# Tuning a nanobody against a bacterial BFN domain

The target was a bacterial BFN domain-containing protein, possibly just one domain of it. The site of interest combined strands, loops and helices, with a mix of hydrophobic and acidic side chains.

Target sequence: MQEMVIYGVSFDLVGKQPIVLLKTADGNKFLPIWIGHPEAAAILMKLQGASTPRPMTHDLVTDMLGQLDAQVVRITVTELKENTFFASITVQQDGSEIEIDSRPSDAIALAVRAEAPIFAADDVIEESAIEFEGEEVNEEEIVSEFKQFLEHVTPDEFAEAEGEEET

Starting nanobody (VHH): EVQLVESGGGTVQPGGSLRLSCEVSGTSVLILSKGWDRQAPGKQRELVATIYVFGFIIYADSVKGRFAISRDKDKNTVYLEMNNLKPEDTAVYYCDVSYFYPGGVSSSRSWGQGTQVTVSS

Co-folded model of the target and the binder:
């Protein structure tokens, strides 16, 4: 099991689905996870510091856990089976840990809200992660591209597909 | 940065077969998927087939069962085997890749120059 960081959220133009890209915290392995449009919007809104007049679903879940004195301790991407990724949300309540099955998209959206660490099982990383053919990483180019992306991406671009899925 | 070299197009009779190949080169990118689009005269470009890094494959309904996409794990090469070709398969076929630069803040998509496939009696 390895700790992961969110490296980015983007759109797969071929499959017409959003992707969250996770990176190994200590390494150079990248795990692409296809997620739904509403979940991608929820992740992006939190990463950008945006807020809404009413709590969205993931905000509501976070509030409910807080009212029950429960804390998200971590989430783990546990398995890839038949092209589907599985995750577990580990919640602590009254000194006990409870594991809740979840889609990775929802687990990640909760993790960013709770500021909880994200993990992936070693076999998921071995099976599905990719690496740069890594001669070098230019940090200045990355920072510049990152700023341009954040200035131009909007959660509304992902929300356009929400209407199609939630009819 | 990402370069795509397509080959294998040509003219065949209906019912014939062709094999397209595309060599993908470039450094410092994370390739997410490789595939093929096509564009017939006067029509919009459409997806033909794609293969994702974890092995999942998508085909257009019009080519399912006749076309097969594959890749070479040791080379950045993707293939399209086209069997039982029909006149409606006549189009320019483009190699298509989806990828991330380092930083991961956005994805990019590139197409090759295209290779002509003509199915005529």
């Amino acid at each position: 099991m390895q700790e992961m960081v969110i490296y980015g959220v983007s759109f797969d133009l071929v499959g017409k689905q959003p992707i969250v890209l996770l990176k190994t915290a200590d390494g150079n392995k990248f795990l692409p996870i296809w997620i739904g449009h509403p979940e991608a919007a929820a992740i992006l809104m939190k990463l950008q510091g945006a807020s809404t007049p009413r709590p969205m679903t993931h905000d509501l879940v976070t509030d409910m856990l807080g009212q029950l004195d429960a804390q998200v301790v971590r989430i783990t991407v546990t398995e890839l089976k038949e092209n589907t990724f599985f995750a577990s949300i580990t919640v602590q309540q009254d000194g006990s840990e409870i594991e809740i099955d979840s889609r990775p998209s929802d687990a990640i959206a909760l993790a960013v809200r709770a500021e909880a660490p994200i993990f992936a099982a070693d076999d998921v990383i071995e099976e599905s992660a990719i690496e740069f053919e890594g001669e070098e990483v230019n940090e200045e180019e990355i920072v510049s591209e990152f700023k341009q992306f954040l200035e131009h991406v909007t959660p509304d671009e992902f929300a356009e597909a929400e209407g199609e899925e939630e009819t | 940065e990402v370069q795509l070299v397509e080959s294998g197009g040509g003219t065949v009779q209906p019912g014939g077969s062709l094999r397209l190949s595309c060599e993908v080169s470039g450094t410092s990118v994370l390739i997410l998927s490789k595939g093929w689009d096509r564009q017939a005269p006067g029509k919009q470009r459409e997806l033909v087939a794609t293969i994702y890094v974890f092995g999942f494959i998508i085909y257009a309904d019009s080519v399912k069962g006749r076309f097969a996409i594959s890749r070479d794990k040791d080379k950045n090469t993707v293939y399209l085997e086209m069997n039982n070709l029909k006149p409606e398969d006549t189009a320019v076929y483009y190699c298509d890749v989806s990828y991330f630069y380092p930083g991961g803040v956005s994805s990019s998509r590139s197409w090759g120059q295209g290779t002509q496939v003509t199915v005529s009696s």

Residues are numbered sequentially along each chain, without an antibody numbering scheme. All structures and changes in binding described here came from computation, not experiment. Each design was made from the current lead and compared with it. The starting nanobody had no reliably modelled position on the target.

## The three CDR loops

The first design carried L30V in CDR1 and was probably a weaker binder than the starting nanobody. Valine is shorter than leucine and offers less hydrophobic surface, but neither version docked reliably, so no contact could account for the loss.

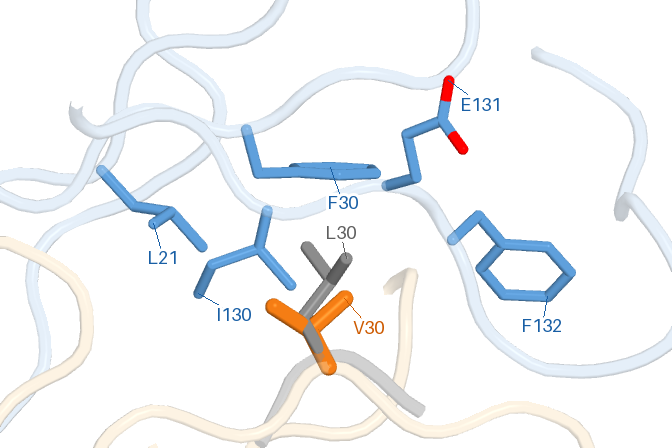
L30V near target Phe30, Ile130 and Phe132, with the old side chain in gray, the new one in orange and target residues in blue. The close-ups each come from a single predicted structure, whose polar contacts are dashed; some don't hold up in repeat predictions, and the text doesn't count them.

G103A, in CDR3, left predicted affinity about as it was. Alanine adds a methyl group and restricts the backbone, but the placement remained uncertain, and the mutation was not kept.

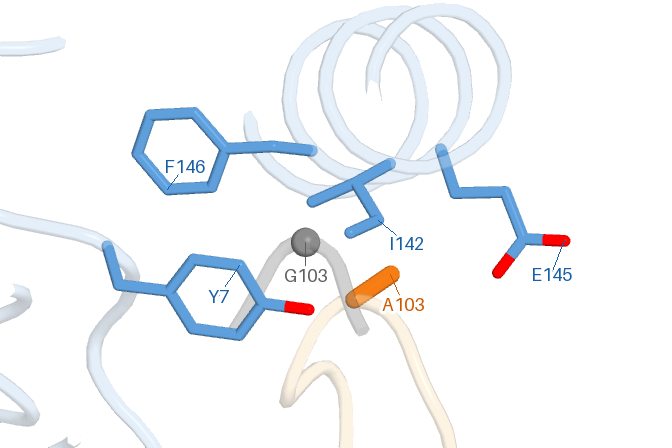
G103A with target Tyr7, Ile142, Glu145 and Phe146.

After F54T in CDR2, predicted affinity was greatly improved. The nanobody now took up a defined position, with its Thr54 against target Trp34, Phe85 and Ser128. A small side chain may have fitted beside these aromatic rings where phenylalanine was too bulky. This design became the current lead.

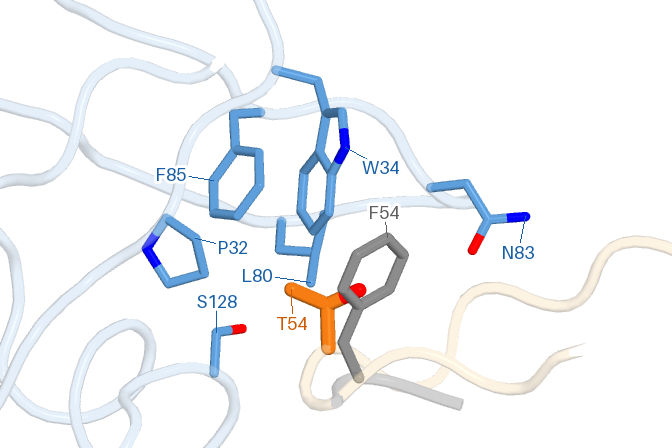
F54T with target Trp34, Phe85 and Ser128.

The outcome of combining L32E in CDR1 with F100Y and S106F in CDR3 was a large predicted loss. In the lead, binder Leu32 lay against target Asp12, Ile19, Pro32 and Trp34. Binder Phe100 met target Ser10, Ile19 and Leu21, while binder Ser106 only grazed Phe11 and Leu13. The variant no longer docked reliably. A carboxylate among hydrophobic residues and beside an aspartate was a plausible cause, but no mutation was tested alone.

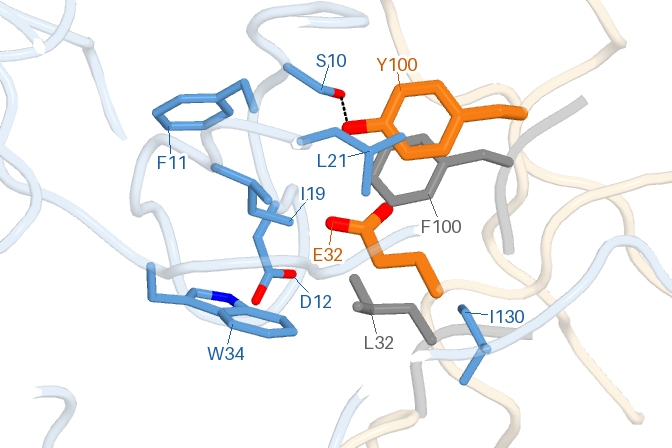
L32E and F100Y with target Asp12, Ile19, Leu21 and Trp34.

## Around target Asp12, Val14 and Glu133

Compared with the current lead, the CDR2 variant Y52L was probably a far weaker binder. Binder Tyr52 had rested on target Asp12 and Trp34 and hydrogen-bonded to Asp12 and the Gly15 backbone. Leucine has neither the ring nor the hydroxyl for that job, and the model lost its defined binding position.

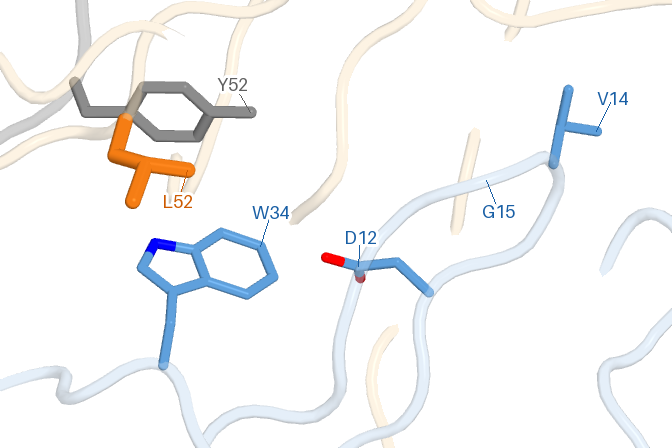
Y52L with target Asp12, Gly15 and Trp34.

S98Q, in CDR3, improved predicted affinity. Binder Ser98 had only brushed target Asp12 and Val14. The longer glutamine lay along Asp12, Leu13 and Val14 and hydrogen-bonded to Asp12 and the Leu13 backbone, probably filling a gap that serine could not span.

The nanobody also shifted. Its Leu30 reached target Glu131, and its Ser107 gained a hydrogen bond to Ser10 while losing ones to the Phe11 and Leu13 backbones. S98Q joined F54T in the lead.

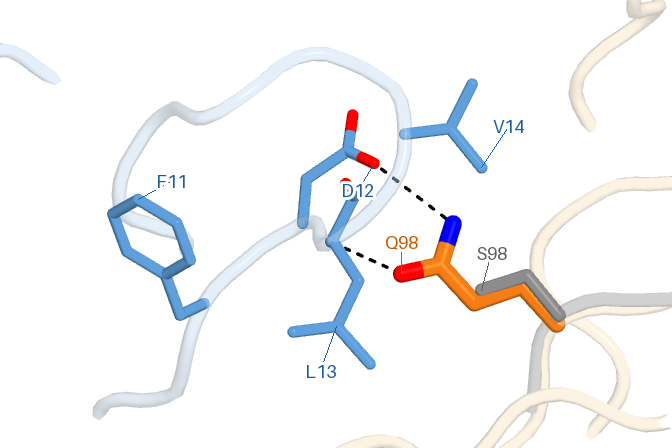
S98Q with target Asp12, Leu13 and Val14, the old binder superimposed on the new pose.

Predicted affinity after T27H in CDR1 was essentially unchanged. Threonine had skimmed target Glu133, and histidine merely skimmed Glu133 and Glu135, suggesting a peripheral position. Binder Ser28 gained a backbone hydrogen bond to Glu133, with no evident benefit. The mutation was dropped.

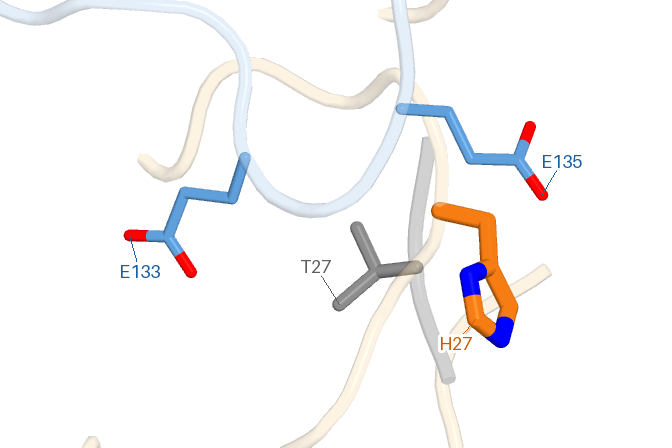
T27H with target Glu133 and Glu135, the old binder superimposed on the new pose.

Y52H, back in CDR2, brought a large predicted loss. Histidine kept the hydrogen bond to target Asp12 and the contact with Trp34, but lost the packing on Asp12 and the bond to the Gly15 backbone. Binder Leu32 also left target Ile19. Taken with Y52L, this suggested that the site needed tyrosine's full reach as well as a polar ring.

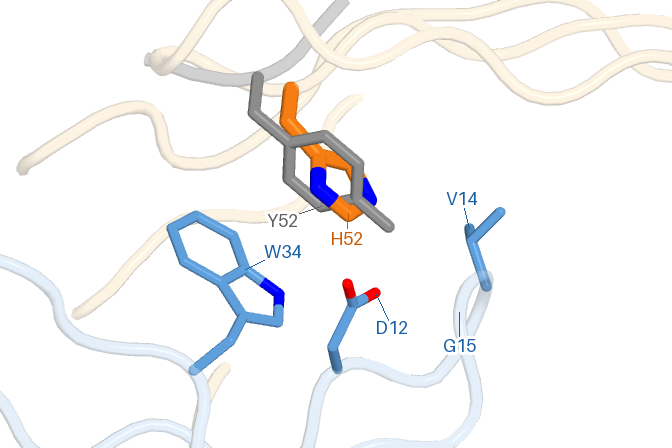
Y52H with target Asp12, Gly15 and Trp34.

The D96L variant, altered at the base of CDR3, was probably a weaker binder than the current lead. Aspartate and leucine both made only glancing contact with target Val14, so the contacts did not explain the result.

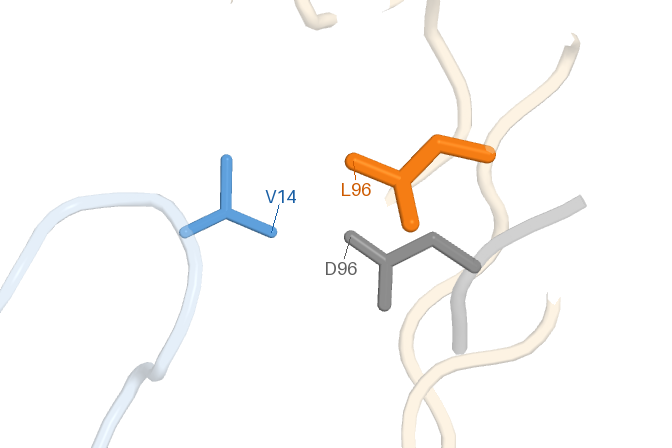
D96L with target Val14.

## The target's Ile130 to Ile142 stretch and Asn83

Together, L30Y in CDR1 and P102V and S107T in CDR3 improved predicted affinity. Binder Tyr30 covered the same target residues as leucine had (Phe30, Ile130, Glu131 and Phe132), but with a broader, aromatic side chain. Binder Pro102 had met only target Phe132, whereas valine also reached Val137 and Ile142. Binder Thr107 preserved serine's contacts with target Ser10, Phe11 and Leu13.

Nearby, binder Phe100 traded target Ser10 for Phe30 and Ile130, and binder Thr54 settled against Ser128. Fuller hydrophobic packing may explain the gain, though no single mutation could be credited. All three entered the lead.

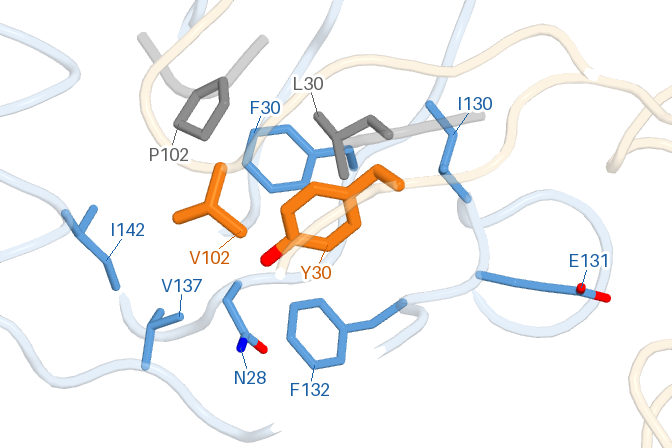
L30Y and P102V with target Phe30, Ile130, Phe132, Val137 and Ile142.

With S28G and Y30V in CDR1 and T107S in CDR3, predicted affinity was reduced. Binder Val30 kept target Phe30 and Ile130 but fell short of Glu131 and Phe132. Binder residues 28 and 29 lost their backbone hydrogen bonds to target Glu133, while Ser107 kept threonine's partners. Binder Ile31 and Leu32 parted from target Glu133 and Ile19, respectively, although Phe100 gained Tyr7. CDR1 appeared to have loosened, but this design could not separate the causes.

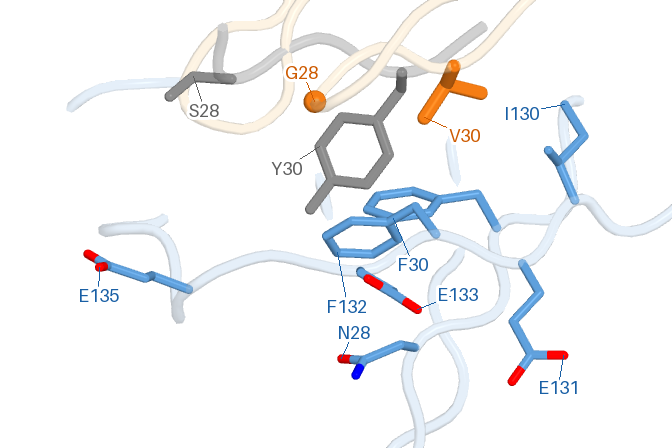
Y30V and S28G with target Phe30, Ile130, Glu131, Phe132 and Glu133.

The outcome of F56E in CDR2 was a large predicted loss. Binder Phe56 had leaned on target Asn83, and with glutamate no dependable placement remained. Losing the ring may have mattered, as may adding negative charge near an already acidic target.

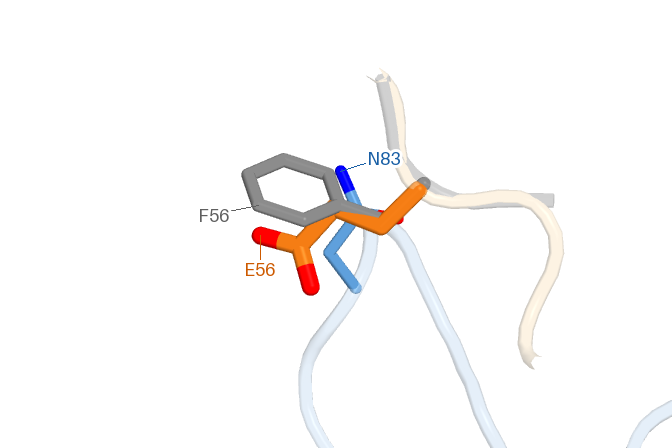
F56E with target Asn83, the variant superimposed on the earlier design's pose.

With S28G alone, the nanobody was probably about as good a binder as the current lead. Glycine gave up the backbone hydrogen bond to target Glu133 and only grazed Phe132. Binder Val102, Gly103 and Val105 also lost contacts with target Ile142, Phe146 and Phe149, respectively. These interactions seemed dispensable, which pointed toward the other mutations in the earlier S28G combination. The lead kept its serine.

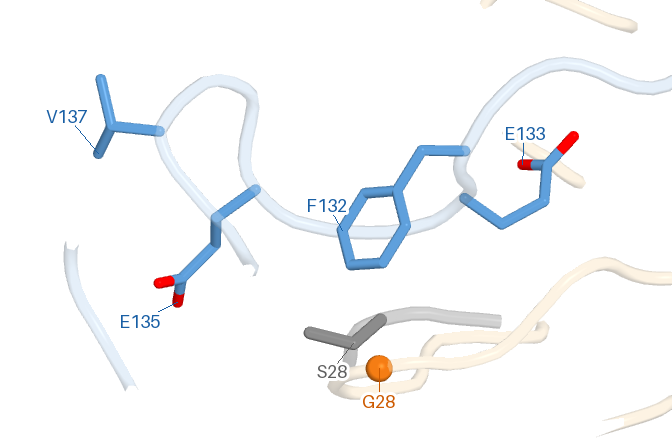
S28G with target Phe132 and Glu133.

V102L, in CDR3, left predicted affinity roughly where it was. Leucine kept target Ile142 and exchanged Phe132 and Val137 for Phe30, while binder Val29, Ile31 and Asn76 lost contacts with Glu133. This hydrophobic patch apparently accepted either aliphatic side chain, and valine was retained.

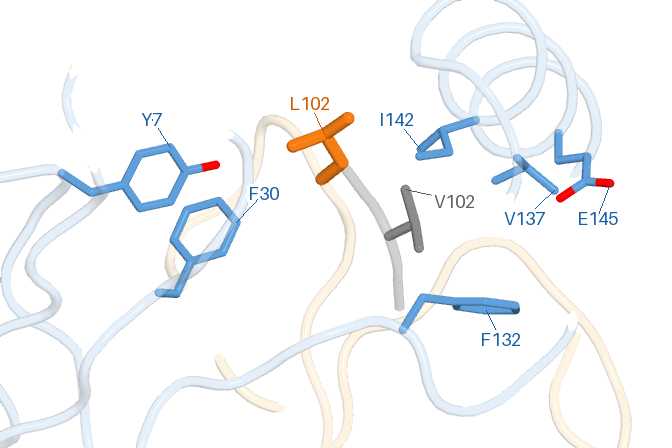
V102L with target Phe30, Phe132, Val137 and Ile142.

Predicted affinity after G26H in CDR1 was about the same. Glycine had lightly touched target Glu133 and Gly134. Histidine lay against Glu133 and hydrogen-bonded to its side chain and backbone, while binder Gly103 lost its backbone bond to target Phe146. Hydrogen bonds at an interface edge compete with water, which may explain the lack of gain. The lead stayed unchanged.

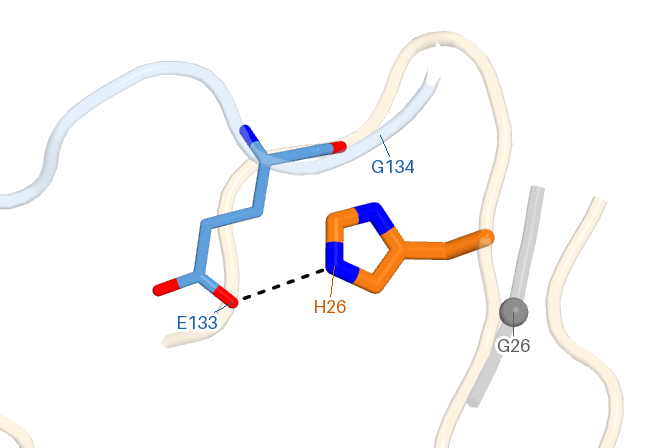
G26H with target Glu133 and Gly134.

The combination of S28G and Y30V in CDR1 with F56Q in CDR2 gave a predicted loss. Binder Gln56 maintained the contact with target Asn83. As before, binder Val30 missed target Glu131 and Phe132, the CDR1 backbone lost its bonds to Glu133, Ile31 and Leu32 lost packing, and Phe100 gained Tyr7. Since S28G alone was neutral and L30V had also scored a loss, valine at position 30 was the likeliest cause, although F56Q could have contributed.

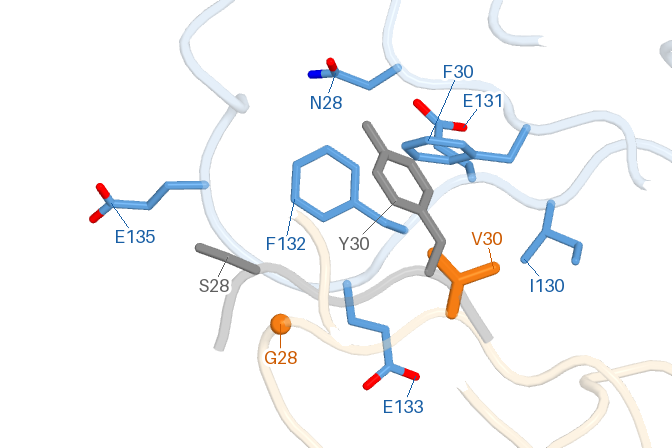
Y30V and S28G with target Phe30, Ile130, Glu131, Phe132 and Glu133.

## The whole interface

The best design overall carried L30Y, F54T, S98Q, P102V and S107T. It had a confidently modelled interface and was predicted to bind far better than the starting nanobody.

Final sequence: EVQLVESGGGTVQPGGSLRLSCEVSGTSVYILSKGWDRQAPGKQRELVATIYVTGFIIYADSVKGRFAISRDKDKNTVYLEMNNLKPEDTAVYYCDVQYFYVGGVSTSRSWGQGTQVTVSS

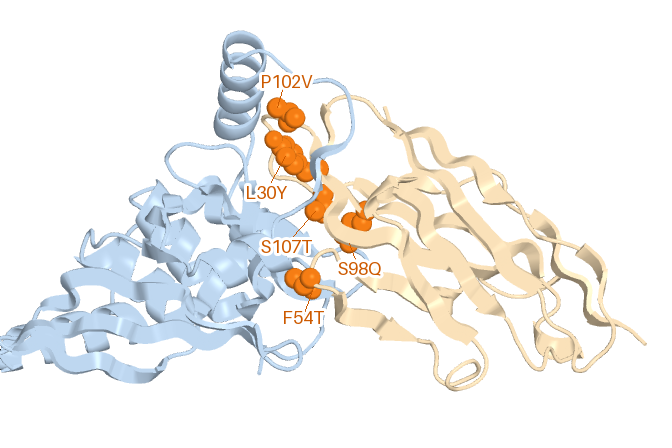
The final complex, with the target in pale blue, the binder in pale orange and side chains that differ from the start as orange spheres.

The predictions favored a binder that paired hydrophobic packing with well-placed hydrogen bonds around target Asp12. That aspartate was served by binder Tyr52, which also reached the Gly15 backbone, and by the long, neutral Gln98. Beside target Trp34 and Phe85, a small threonine at binder position 54 was strongly preferred to phenylalanine.

The favored design covered the hydrophobic surface around target Ile19, Leu21, Phe30, Ile130 and Phe132 with binder Tyr30, Leu32 and Phe100, although the evidence for these came from combined mutations. Valine or leucine suited binder position 102. Extra contacts with target Glu133 brought no predicted gain.

The predictions argued against replacing binder Tyr52 with leucine or histidine, shrinking position 30 to valine, putting leucine at 96, and placing glutamate at 56 or, less certainly, at 32.